# Nanobody mutations against a Corynebacterium YlxR domain-containing protein

Target, a YlxR domain-containing protein from Corynebacterium: MSQGQRLRTCIATRQKHPDTELLRVVADKGDPSGRRVVPDPSRRLPGRGAWIRPDLEAVELAERTRAFRRALRMSTDVDTGHVREYLAARQQVQSAGNSPCDPELKRKTEH

Starting binder, a nanobody numbered sequentially along its chain: QVQLQQSGGGLVQAGGSLRLSCAASGRTSSIKRAGWFRQAPGKEREFVGGIRWSDGSTTYADSVRGRFTISRDDAKATVYLQMNSLKPEDTAVYYCATSPLDISYYYEDYYFIWGQGTQVTVSS

The binder's CDR3 loop meets a helical face of the target (H82, E85, Y86, A89, R90, V93) and a nearby stretch from P39 to L45. Binder framework residue W114 also touches target R107. Every mutation below lies in CDR3 and is compared with the current lead, initially the starting binder. All structures and changes in binding come from computation, not measurement.

## Y107->F

Does Y107->F make the binder stick better?

Prediction: No, it makes binding worse. Binder Y107 rests against target L45, while the phenylalanine design has no reliable pose. The missing hydroxyl may matter, though that contact does not show why.

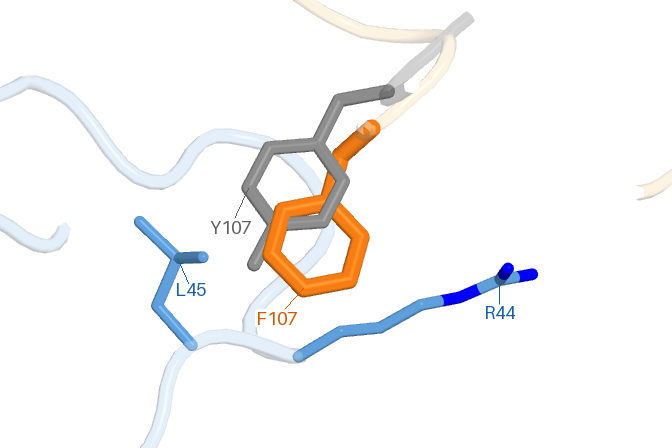
Y107->F near target R44 and L45, with the old side chain gray, the new one orange and target residues blue. Throughout, dashed lines are the polar contacts of just the one model drawn; the discussion ignores those that don't recur across predictions.

## D109->T

Would D109->T be worth keeping?

Prediction: Not especially; binding barely changes. Binder D109 touches target P41 and S42, hydrogen bonds to S42 and forms a salt bridge with R44. Threonine keeps only the P41 contact, and the pose shifts so that binder Y110 also meets P41. The aspartate's polar contacts seem replaceable.

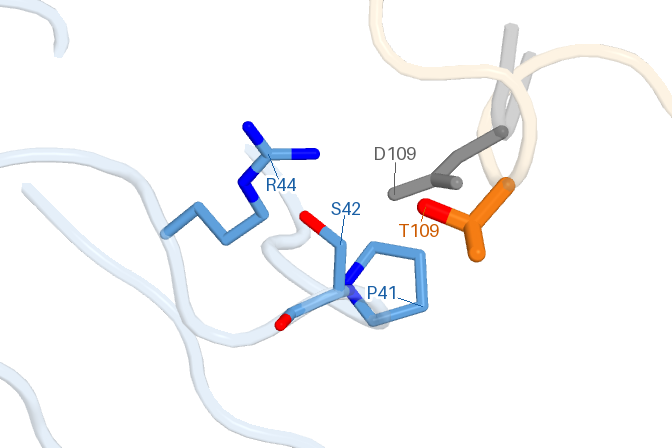
D109->T near target P41, S42 and R44.

## D109->Y

Should I prioritize D109->Y?

Prediction: Yes, binding rises. In a shifted pose, tyrosine gives up the salt bridge to target R44 but still lies against P41 and S42 and hydrogen bonds to S42. Its broad ring probably covers the proline better than aspartate or threonine can. This design becomes the current lead.

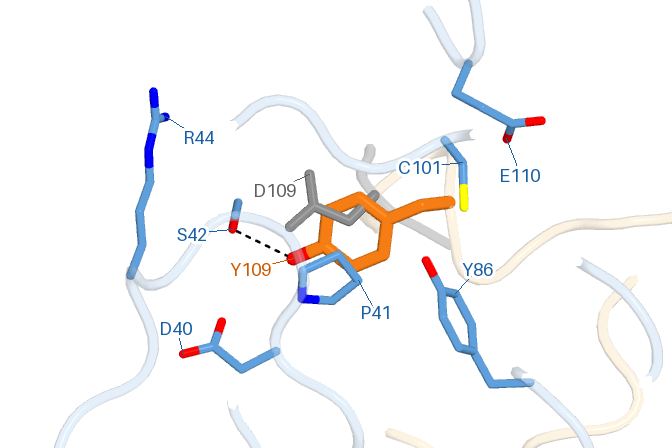
D109->Y near target P41, S42, R44 and Y86.

## P100->K

Does P100->K tighten the binder's hold?

Prediction: Yes, it improves binding. Binder P100 only grazes target E85, whereas the long, positive lysine forms a salt bridge with it. The pose shifts, and the backbone of binder D102 gains a hydrogen bond to target R36. Charge pairing and a freer backbone may both help. The current lead now carries P100->K + D109->Y.

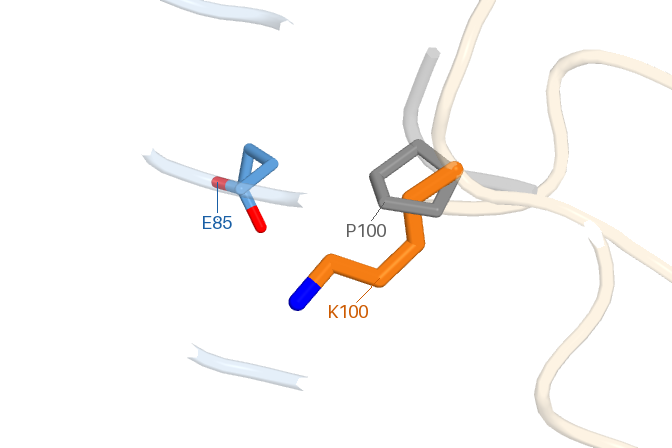
P100->K near target E85.

## L101->S

If L101->S were adopted, would it earn its place?

Prediction: No, binding declines sharply. Binder L101 sits against H82 and E85 on the target helix, and with serine no dependable pose emerges. A small polar side chain probably leaves that surface uncovered.

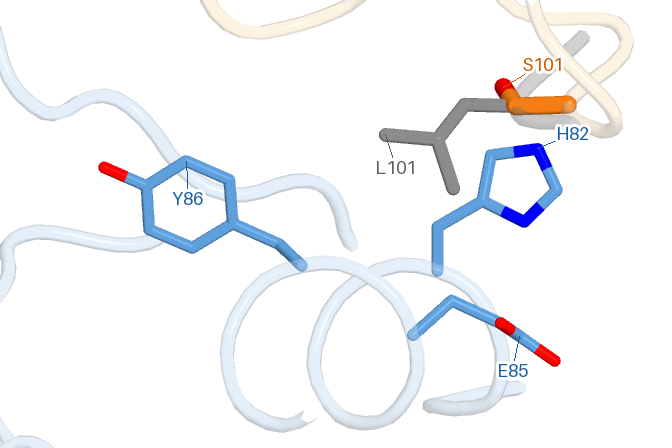
L101->S laid onto the earlier pose, near target H82, E85 and Y86.

## L101->F

Should L101->F be high on my list?

Prediction: No, binding falls steeply. Phenylalanine is hydrophobic like leucine, yet the fit against target H82 and E85 gives way to an uncertain pose. Together with serine, this suggests that size and shape both matter.

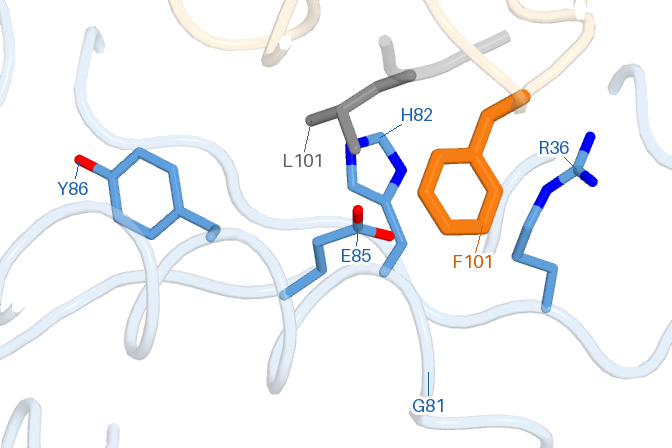
L101->F near target H82, E85 and Y86.

## Y110->V

Does Y110->V help the binder stick?

Prediction: No, it makes binding much worse. Binder Y110 lies against target P39 and hydrogen bonds to its backbone. Valine has neither the ring nor the hydroxyl, which may be why the model cannot settle on a pose.

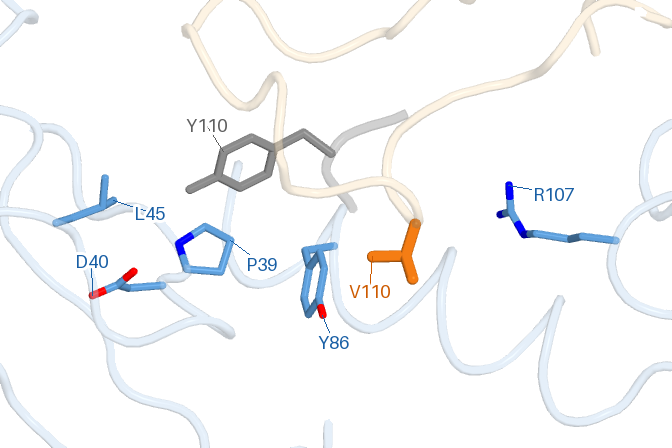
Y110->V laid onto the earlier pose, near target P39, D40 and Y86.

## D102->E

Is D102->E worth adopting?

Prediction: No, binding declines greatly. Both residues use their backbone to hydrogen bond with target R36 and H82. The longer side chain comes with a shifted pose, but the contacts do not explain the loss.

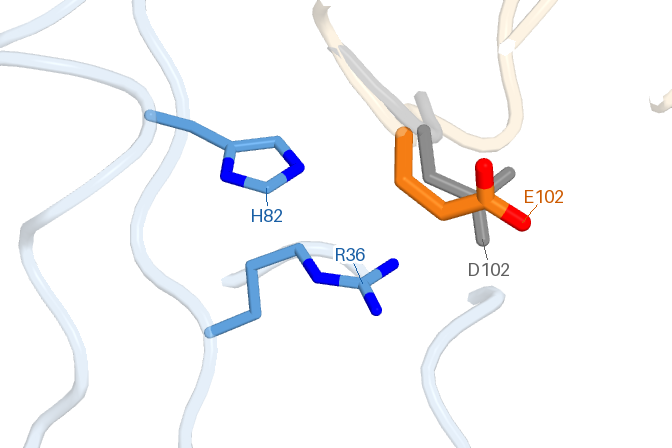
D102->E near target R36 and H82.

## F112->P

Should I favor F112->P when choosing binders to make?

Prediction: No, binding falls a long way. Binder F112 covers target Y86 and A89, while the proline design cannot be placed with confidence. Proline removes the aromatic surface and constrains the backbone, and either could be responsible.

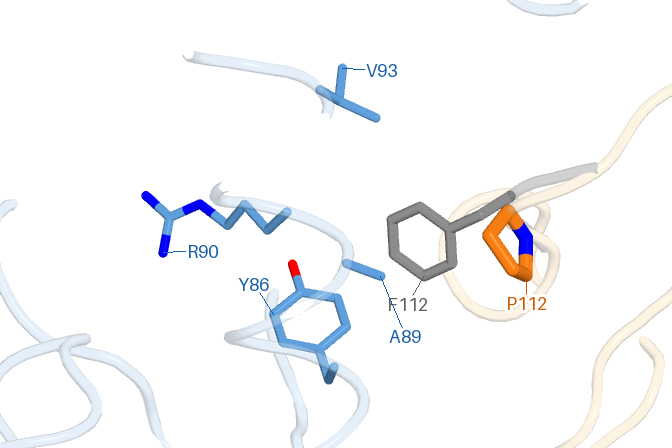
F112->P laid onto the earlier pose, near target Y86, A89, R90 and V93.

## Y109->D

Does Y109->D strengthen binding?

Prediction: No, it weakens it greatly. Binder Y109 touches target P41 and S42 and hydrogen bonds to S42. Restoring the original aspartate, now alongside binder K100, leaves no trustworthy pose. The benefit of K100 therefore seems to depend on what occupies position 109.

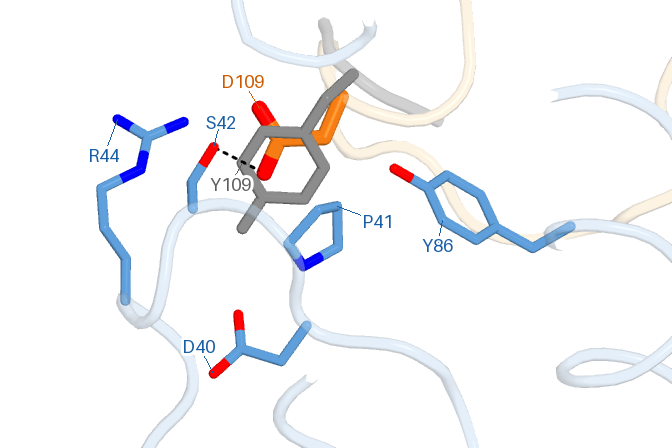
Y109->D near target P41, S42 and R44.

## Y110->N

Would Y110->N be a mutation to keep?

Prediction: No, binding drops sharply. Asparagine can hydrogen bond, but it is probably too short to replace tyrosine against target P39 and its backbone, and no clear pose results. Neither a small polar residue nor a small hydrophobic one appears sufficient.

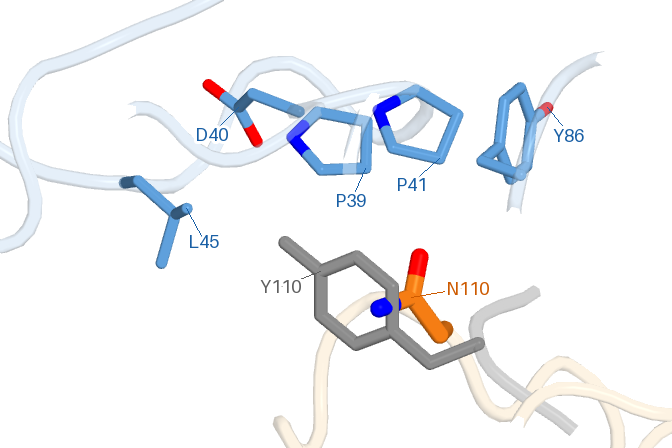
Y110->N near target P39, P41 and Y86.

## Y107->D

Does Y107->D deserve priority?

Prediction: Yes, binding rises greatly. In the current lead, binder Y107 leans on target R44. Aspartate instead nestles against P41 and S42, hydrogen bonding to the serine's side chain and backbone, despite the like charge of nearby target D40.

The pose shifts too. Binder Y105 gains packing and a hydrogen bond with target D28, and binder K100 trades its E85 salt bridge for a hydrogen bond to target Q92. Binder L101 leaves target H82, and binder D102 loses its bond to R36. The gain plausibly reflects this rearrangement as well as a short polar group, which phenylalanine could not supply. The mutation joins the current lead.

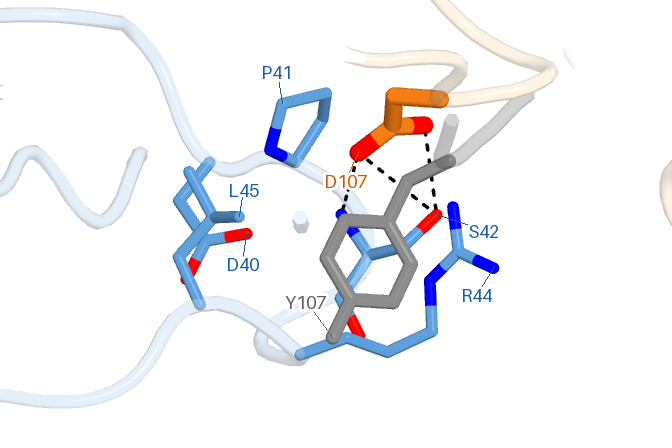
Y107->D near target D40, P41, S42 and R44.

## L101->F

With D107 in place, does L101->F improve the binder's grip?

Prediction: No, it makes binding far worse. Binder L101 now rests on target E85 and Y86, and phenylalanine again yields no convincing pose. The rigid ring seems to suit neither arrangement.

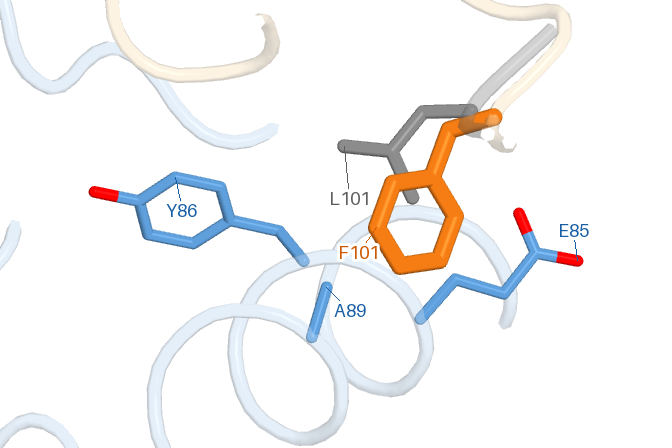
L101->F laid onto the earlier pose, near target E85, Y86 and A89.

## Y111->W

Would Y111->W be worth carrying forward?

Prediction: No, binding declines steeply. Binder Y111 has no consistent contact with the target, yet tryptophan leaves the pose unresolved. Contacts cannot explain this; the larger ring may disturb the shape of CDR3.

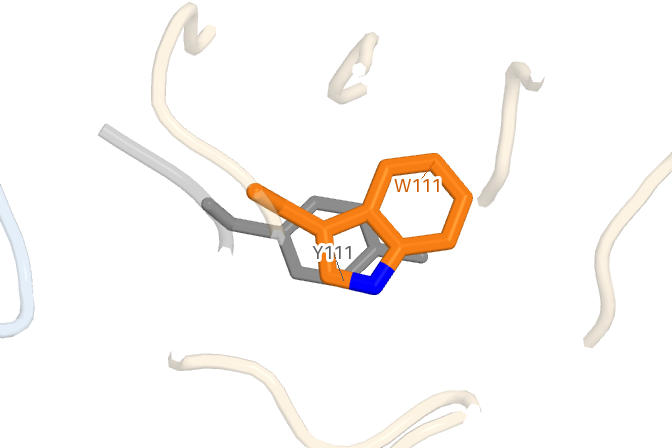
Y111->W, with no target residue close enough to draw.

## I103->L

Should I put I103->L first?

Prediction: No, binding falls sharply. Binder I103 spans target P39 and H82, whereas leucine keeps only H82 in a shifted pose. The two are the same size, so the position of the branch probably decides the fit.

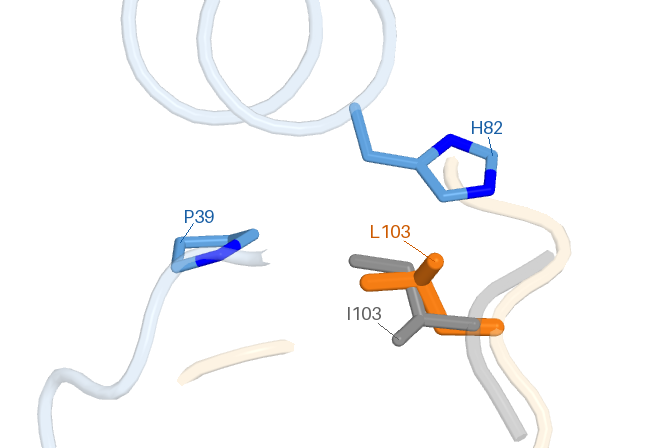
I103->L near target P39 and H82.

## Y110->G

Does the binder stick better with Y110->G?

Prediction: No, binding is much worse. Binder Y110 now contacts target P39, P41 and Y86 while still hydrogen bonding to the P39 backbone. Glycine removes the side chain entirely and gives no reliable pose. As with valine and asparagine, the tyrosine's reach is probably what is missing.

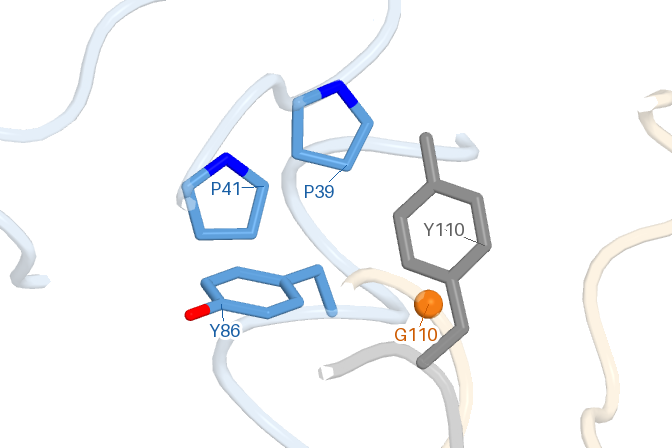
Y110->G near target P39, P41 and Y86.

## Y105->S

Is Y105->S worth keeping?

Prediction: No, binding declines greatly. Binder Y105 hydrogen bonds to target D28 and lies across D28, V38 and L45, while serine merely brushes L45. As the pose shifts, binder I103 gains target V38, but binder K100 loses Q92 and binder Y110 loses Y86. A hydroxyl without the ring apparently cannot hold this patch.

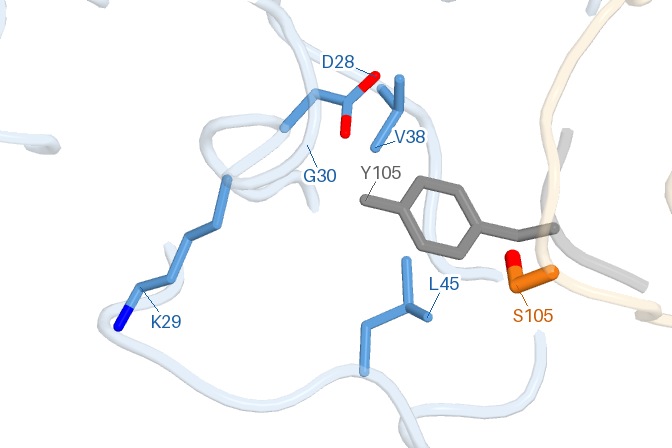
Y105->S near target D28, V38 and L45.

## What this target wants from a binder

The best design carries P100->K + Y107->D + D109->Y. It has a confidently modelled interface and is predicted to bind far better than the starting binder.

Its sequence: QVQLQQSGGGLVQAGGSLRLSCAASGRTSSIKRAGWFRQAPGKEREFVGGIRWSDGSTTYADSVRGRFTISRDDAKATVYLQMNSLKPEDTAVYYCATSKLDISYYDEYYYFIWGQGTQVTVSS

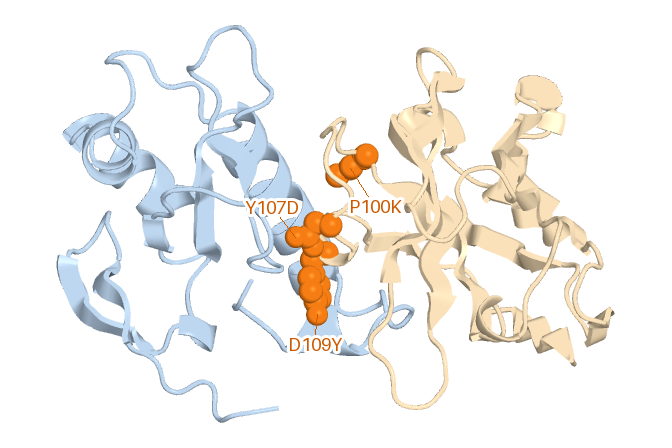
The whole final complex, with the target pale blue, the binder pale orange and side chains that differ from the start as orange spheres.

Along the target helix, the predictions favor binder L101 against E85 and Y86, and aromatic F112 across Y86, A89, R90 and V93. They favor lysine at binder position 100, which ends up by target A89 and Q92, and branched I103 between target P39 and H82.

Around the target's loops and strand, they favor tyrosines that combine broad packing with hydrogen bonding: binder Y105 at target D28, V38 and L45, and binder Y110 at target P39. Target P41 and S42 are best served by short, polar D107 alongside aromatic Y109 on the binder.

The predictions argue against shrinking these aromatic residues or swapping L101 for something small and polar or bulkier. Even conservative mutations at binder D102, I103 and Y111 are predicted to be costly, so similar chemistry or a lack of side-chain contact does not make a position safe to change.